Nanobody variants against a TIGR02301 family protein

The target is a TIGR02301 family protein from Hyphomonas sp.

Target sequence: MYKARFHGLLLSALLMAGASAAQGTLPLRGPDYFRDASELASTLGSAHAIRVRCNGREDQYWRQYMADMLSYEAPNRGALRTSLVDQFNDAYQDVSRQYLSCDNNAVEAEARYARQGQEISERMAMHYFPKRPD

Starting nanobody, numbered sequentially along the chain: QVQLQESGGGLVQPGGSLRLSCAASGFTFKTANMSWVRQAPGEGREWVSFIIGNPDAHYYADSVKGRFTIARDNVKNTLYLLMDSLKSDDTAVYYCAKEAKVGFGNFRTYWGQGTQVTVSS

The predicted pose of the binder on its target:
Amino acid sequence: MYKARFHGLLLSALLMAGASAAQGTLPLRGPDYFRDASELASTLGSAHAIRVRCNGREDQYWRQYMADMLSYEAPNRGALRTSLVDQFNDAYQDVSRQYLSCDNNAVEAEARYARQGQEISERMAMHYFPKRPD
Amino acid sequence: QVQLQESGGGLVQPGGSLRLSCAASGFTFKTANMSWVRQAPGEGREWVSFIIGNPDAHYYADSVKGRFTIARDNVKNTLYLLMDSLKSDDTAVYYCAKEAKVGFGNFRTYWGQGTQVTVSS
Repeated sequence: MYKARFHGLLLSALLMAGASAAQGTLPLRGPDYFRDASELASTLGSAHAIRVRCNGREDQYWRQYMADMLSYEAPNRGALRTSLVDQFNDAYQDVSRQYLSCDNNAVEAEARYARQGQEISERMAMHYFPKRPD
Repeated sequence: QVQLQESGGGLVQPGGSLRLSCAASGFTFKTANMSWVRQAPGEGREWVSFIIGNPDAHYYADSVKGRFTIARDNVKNTLYLLMDSLKSDDTAVYYCAKEAKVGFGNFRTYWGQGTQVTVSS
């Protein structure tokens, strides 16, 4: 059973960003968007590796978060979706090799990945929505 | 070592066309994420077009959609920008750029030297 602190932080931010982007206006896509999406995918894969190390393979919290993000940001087959999936999987493999047991260092690392994911998600939501006229 | 060399710029009249080329070496070209970025006199840099993956996904700034086409030739390791219906607002130095992830949370952009495009009657 995972800690509730991770549950509320990233889930809330992603749902807000994903819902708004999917329903009203699509953000402009460019290199900055791709860097943010790539960083988020890697962060989620890293967090997933630790979650699996600590709670077992049946804990899919971060993988489900990744699937939800893909459904809003890259719903169709293509290079963007493939790139994001590959970066998730590469980060998962790398972090799985770095954290061989569920110790305090692993728990702290997942907390950092969760905070980083929150920051990236918020930047993506604010940066890529159309700005108000000011 | 990443190397990018643009060519194909020049002076052209409004409504004209140009093809920019970016010869690339020192990295795996086929899967690289690359962009065209322009800088007009006295302005900041503005991304123009972006290509990722293979098969390619193509992205364009709103100011160039329908007029510009990004493409790559993986045999020649060359990135192209085909520019049609050129306007005076398109006058800028055009840069080829490669984005690379160099660590967790860290990205580095490699730039070419640029090629001048001038649209003037």

All structures and outcomes here are computed predictions, and none has been tested in the laboratory.

Trial 1 makes the swaps Phe50Trp/Asn54Thr in the binder's CDR2. The starting design has no reliable placement on the target, so the old residues have no contacts we can name. The variant is predicted to bind worse. Its placement is also uncertain, which leaves the loss unexplained. The start remains the incumbent, the best design so far and the parent of the next variant.

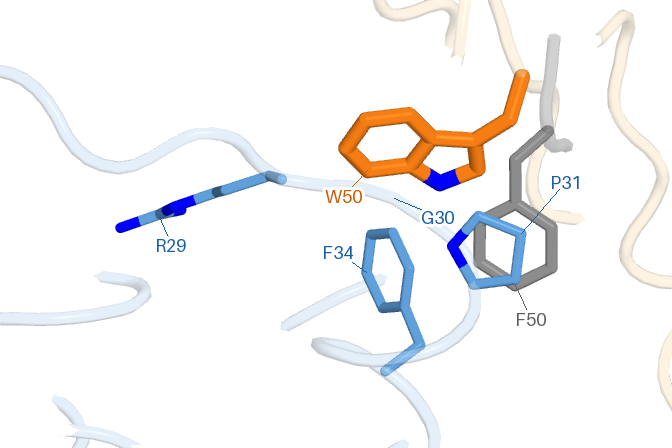
Phe50Trp is shown with target Arg29, Gly30, Pro31 and Phe34, with the old side chain in gray, the new one in orange and target residues in blue. The close-ups each come from a single predicted structure, whose polar contacts are dashed; some don't hold up in repeat predictions, and the text doesn't count them.

Trial 2 combines Ser35Arg/Phe107Met, putting a long cationic side chain in CDR1 and removing an aromatic ring from CDR3. Predicted binding is weaker. With no dependable pose before or after, the cost cannot be traced to a contact or to either swap.

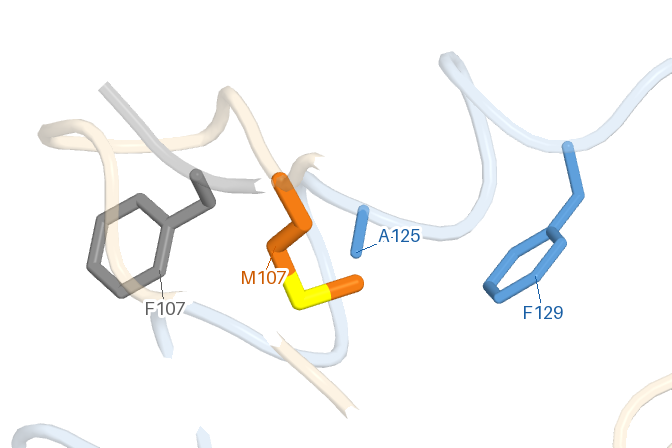
Phe107Met appears with target Ala125 and Phe129, the old binder overlaid on the new pose.

Trial 3, Phe50Asn/Glu99Trp, trades a CDR2 ring for a small amide and a CDR3 acid for a bulky ring. This variant ranks lower than the incumbent. Its position on the target is too uncertain to supply a reason.

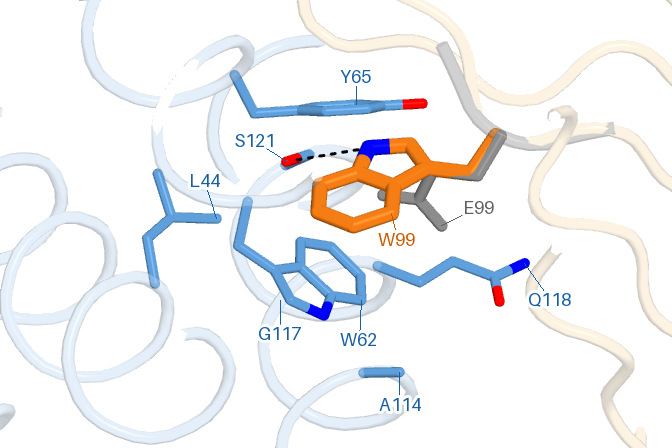
Glu99Trp is drawn with target residues including Leu44, Trp62 and Tyr65, the old binder overlaid on the new pose.

In trial 4, Phe50Ile/Phe107Tyr makes one binder phenylalanine aliphatic and adds a hydroxyl to another. The result is expected to be a weaker binder. Again there are no trustworthy contacts to explain why.

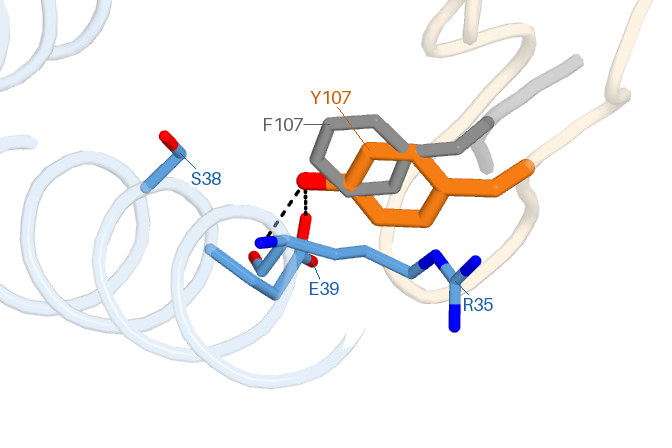
Phe107Tyr is shown beside target Arg35, Ser38 and Glu39.

Trial 5 adds a methyl group to CDR2 with Gly53Ala. Predicted binding is about the same, and the pose is still unresolved. The swap is not carried forward.

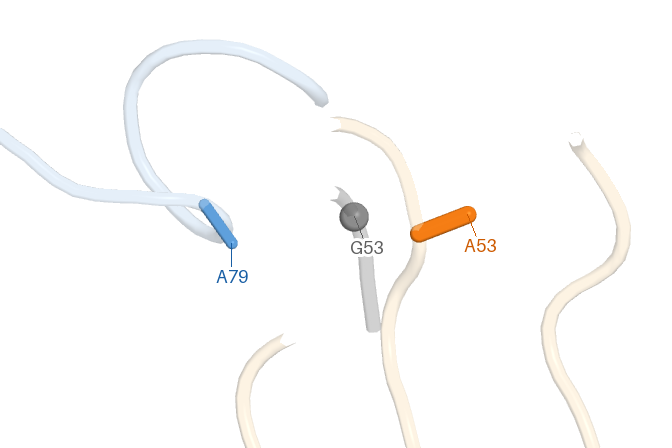
Gly53Ala is shown with target Ala79.

Trial 6, Tyr59Glu/Glu99Asn, adds a negative charge to CDR2 and removes one from CDR3. The variant ranks lower. It finds no settled position that could account for this, and the start is still the incumbent.

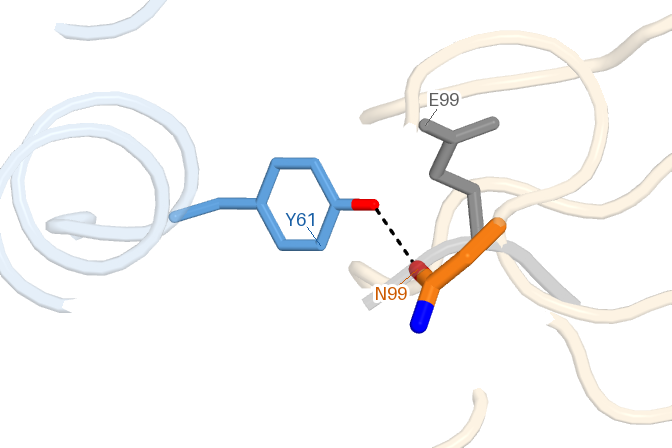
Glu99Asn appears with target Tyr61, the old binder overlaid on the new pose.

Trial 7 makes Phe104Thr/Asn106Arg in CDR3, where neither old residue has an assignable partner. The variant is predicted to bind better and becomes the incumbent. There is now a pose to read: binder Thr104 rests against target Ala91 and hydrogen bonds to target Asp94, while binder Arg106 has no consistent partner. A small polar side chain may suit this patch better than a phenyl ring, although the swaps come together and neither can take the credit alone.

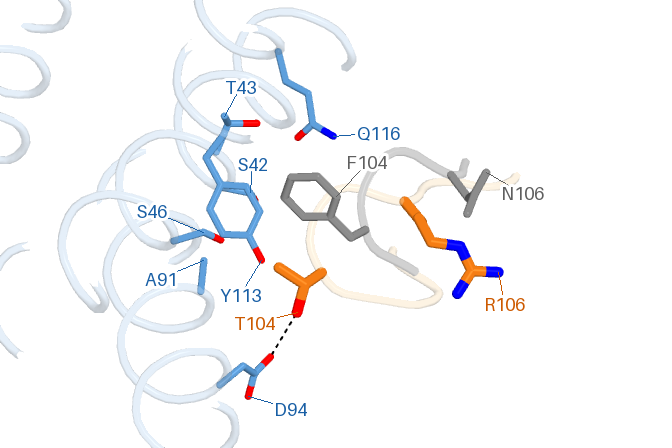
Phe104Thr/Asn106Arg is shown with target residues including Ser42, Ala91, Asp94, Tyr113 and Gln116.

Trial 8 introduces tryptophans through Ser35Trp/Thr109Trp. In the incumbent, binder Ser35 just grazes target Pro31, and binder Thr109 hydrogen bonds to target Arg35. Predicted binding is far weaker. The variant can no longer be placed with confidence. Large rings may not fit where these small residues sit, and the threonine hydroxyl is gone too, but the effects cannot be separated.

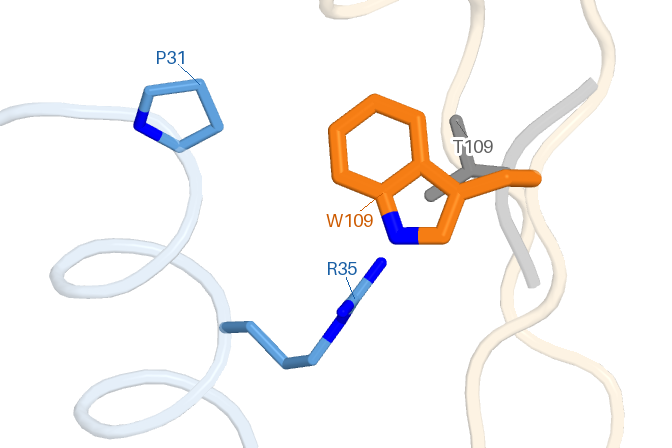
Thr109Trp is drawn with target Pro31 and Arg35, the variant overlaid on the earlier design's pose.

Trial 9 is Asn33Phe/Tyr59Asp. Binder Asn33, in CDR1, lies against target Phe34, and binder Tyr59 lies against target Arg29. This variant is predicted to bind far worse, and it has no reliable pose. One might have expected ring stacking with the phenylalanine and a salt bridge with the arginine, but complementary chemistry also needs room and reach, which may be lacking here. Neither swap is kept.

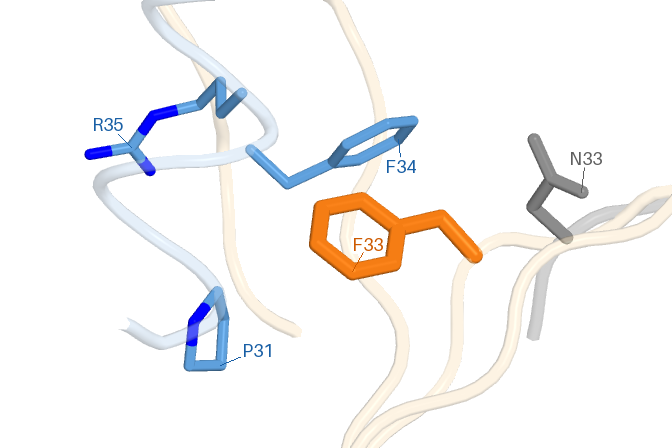
Asn33Phe is shown with target Pro31, Phe34 and Arg35.

Trial 10 makes the single swap Glu99Ile. In the incumbent, this CDR3 glutamate forms a salt bridge with target Arg35. The variant is expected to be a far stronger binder and takes over as incumbent. Binder Ile99 packs against target Pro31 and Arg35. Elsewhere, the backbone of binder Phe107 gains a hydrogen bond to target Glu39, and binder Phe50 loses contact with target Gly30.

Here the credit belongs to one swap. A likely reason is that the proline ring and the arginine's hydrocarbon stem offer a largely nonpolar surface. Burying a carboxylate there means stripping away its water, a cost that a salt bridge does not always repay.

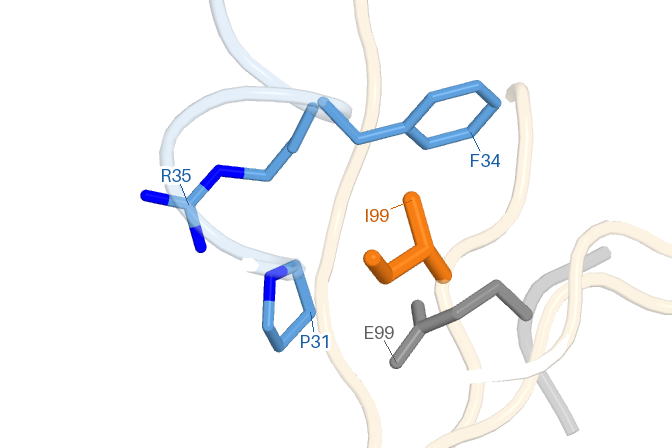
Glu99Ile is shown with target Pro31, Phe34 and Arg35.

Trial 11 pairs Pro55Ile/Thr104Asp. Binder Pro55, in CDR2, touches target Ala79 and Thr82, and in the current pose binder Thr104 rests on target Tyr113. The variant ranks higher, and both swaps pass into the new incumbent. Ile55 keeps the proline's partners and also reaches target Ser83. Asp104 hydrogen bonds to target Tyr113 and makes a backbone hydrogen bond with target Gln116. Binder Arg106 now packs against that glutamine and hydrogen bonds to it, while binder Gly105 loses a backbone hydrogen bond to target Ser42. The gain could come from broader CDR2 packing, from the rearranged polar network in CDR3, or from both.

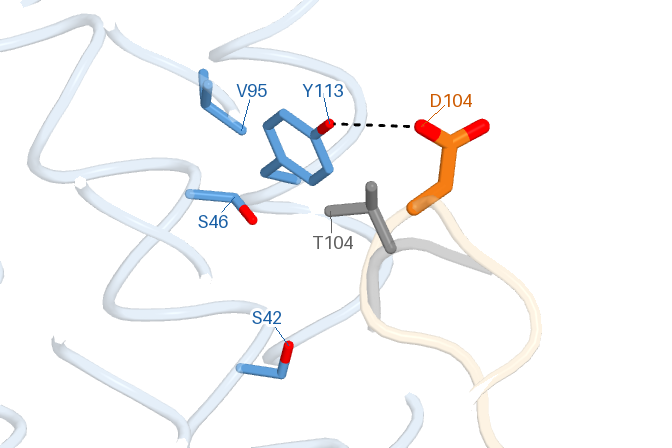
Thr104Asp is drawn with target Ser42, Ser46, Val95 and Tyr113.

Trial 12, Ile55Gln, puts a polar side chain where isoleucine covers target Ala79, Thr82 and Ser83. Predicted binding is essentially unchanged, so the incumbent stays. Gln55 retains target Ala79 and Thr82 but not Ser83, and binder Ile52 picks up target Leu80. Position 55 apparently need not be strictly hydrophobic.

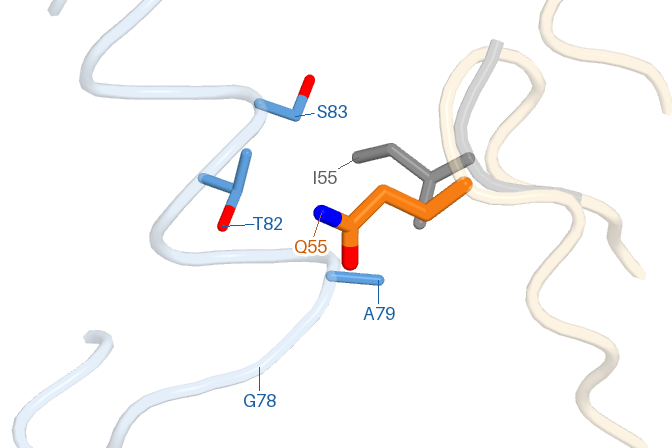
Ile55Gln is shown with target Gly78, Ala79, Thr82 and Ser83.

Trial 13, Ile55Thr/Arg106Thr, changes that same isoleucine together with the CDR3 arginine. Besides its contacts with target Gln116, binder Arg106 forms a salt bridge with target Glu119 and sits near the like charge of target Arg123. The variant is predicted to bind worse. Thr55 holds only target Ala79, Thr106 merely brushes target Glu39, and binder Ile52 again gains target Leu80. Losing the arginine's network is a plausible cause, though reduced packing at position 55 may contribute.

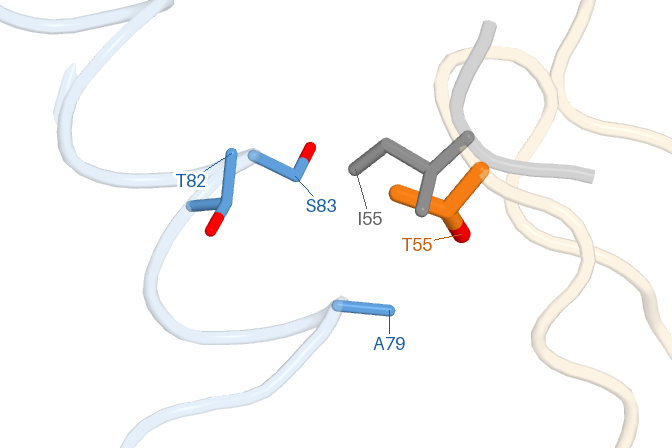
Ile55Thr is shown with target Ala79, Thr82 and Ser83.

Trial 14 alters neighbors in CDR3 with Gly105Thr/Arg106His. Binder Gly105 makes glancing contact with target Glu39, Ser42, Thr43 and Gln116, while Arg106 engages target Gln116 and Glu119. The variant ranks far lower, and its placement becomes uncertain. Threonine may crowd the glycine's space or restrict the loop's backbone, and histidine is shorter than arginine and mostly uncharged. Either could be responsible.

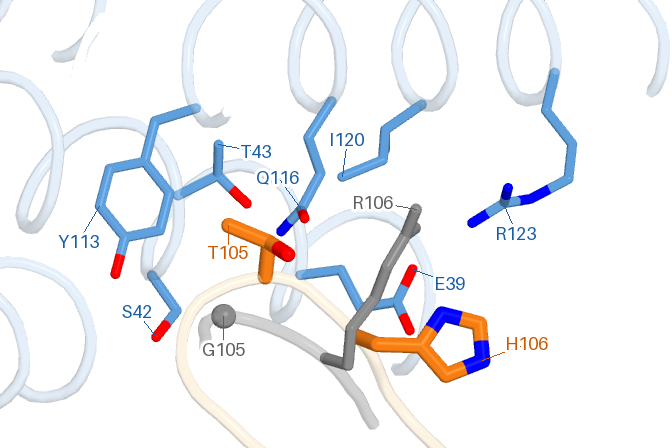
Gly105Thr/Arg106His appears with target residues including Glu39, Ser42, Thr43, Gln116 and Arg123, the variant overlaid on the earlier design's pose.

Trial 15 is Arg106Lys alone, exchanging the partner of target Gln116 and Glu119 for another cation. Predicted binding is weaker. Lys106 still lies against the glutamine, but both the hydrogen bond and the salt bridge are gone. Positive charge therefore seems insufficient. Arginine's longer reach and broad guanidinium group probably matter, a reading that also fits the threonine and histidine variants.

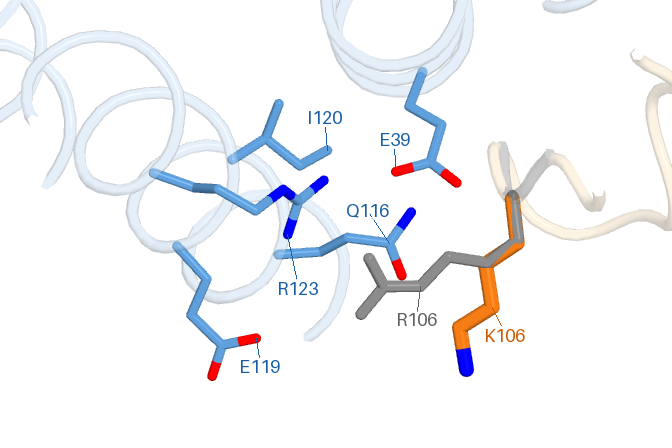
Arg106Lys is drawn with target Glu39, Gln116, Glu119, Ile120 and Arg123.

Trial 16 places aromatic rings in CDR2 with Ile52Phe/Ile55Tyr. Binder Ile52 sits against target Phe34 and Ala79, and Ile55 against target Ala79, Thr82 and Ser83. The variant is expected to be a far weaker binder. Yet both positions keep their partners, Phe52 adds target Leu26, Leu80 and Ser83, Tyr55 hydrogen bonds to target Asp86, and binder Val37 reaches target Pro31. Across the interface, however, binder Asp104 and Arg106 lose their hydrogen bonds to target Gln116, and the arginine no longer packs against it. The larger rings may shift the nanobody enough to loosen CDR3, so local gains must be weighed against the whole interface.

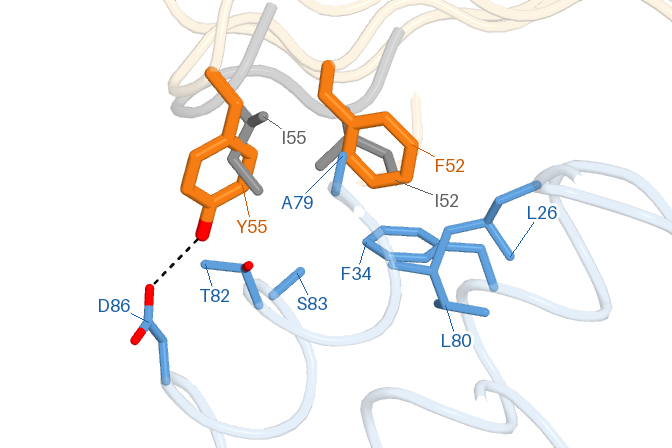
Ile52Phe/Ile55Tyr is shown with target Leu26, Phe34, Ala79, Leu80, Thr82, Ser83 and Asp86.

The best design overall is the incumbent from trial 11, which differs from the start by Pro55Ile/Glu99Ile/Phe104Asp/Asn106Arg. It is predicted to bind far better than the start, with a confidently modelled interface.

Its sequence: QVQLQESGGGLVQPGGSLRLSCAASGFTFKTANMSWVRQAPGEGREWVSFIIGNIDAHYYADSVKGRFTIARDNVKNTLYLLMDSLKSDDTAVYYCAKIAKVGDGRFRTYWGQGTQVTVSS

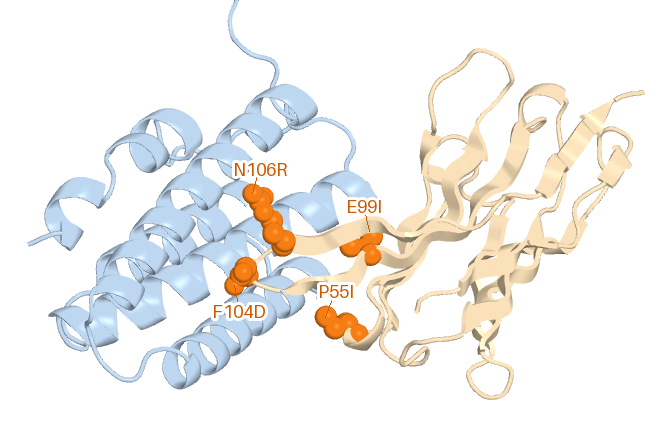
The whole final complex is shown with the target in pale blue, the binder in pale orange and the side chains that differ from the start as orange spheres.

The predictions favor a binder that covers target Pro31, Phe34 and Arg35 with snug, largely nonpolar packing. The clearest preference is for isoleucine over glutamate at binder position 99. Binder Asn33, Ser35, Trp47, Phe50 and Ile52 complete the packing around target Pro31 and Phe34, and binder Thr109 hydrogen bonds to target Arg35, although none of these is tested alone. At binder position 55, facing target Ala79 and Thr82, isoleucine and glutamine serve about equally well.

Further along CDR3, the predictions favor specific polar contacts: binder Asp104 with target Tyr113 and Gln116, and binder Arg106 with target Gln116 and Glu119, where lysine falls short. Glycine stays between them, and binder Phe107 lies across target Arg35, Ser38, Glu39 and Gln87, with a backbone hydrogen bond to that glutamate. The predictions argue against shortening binder Arg106 and, on the less certain evidence of paired swaps, against added bulk at binder positions 33, 35, 105 and 109, an acid in place of binder Tyr59, or aromatic rings at both 52 and 55.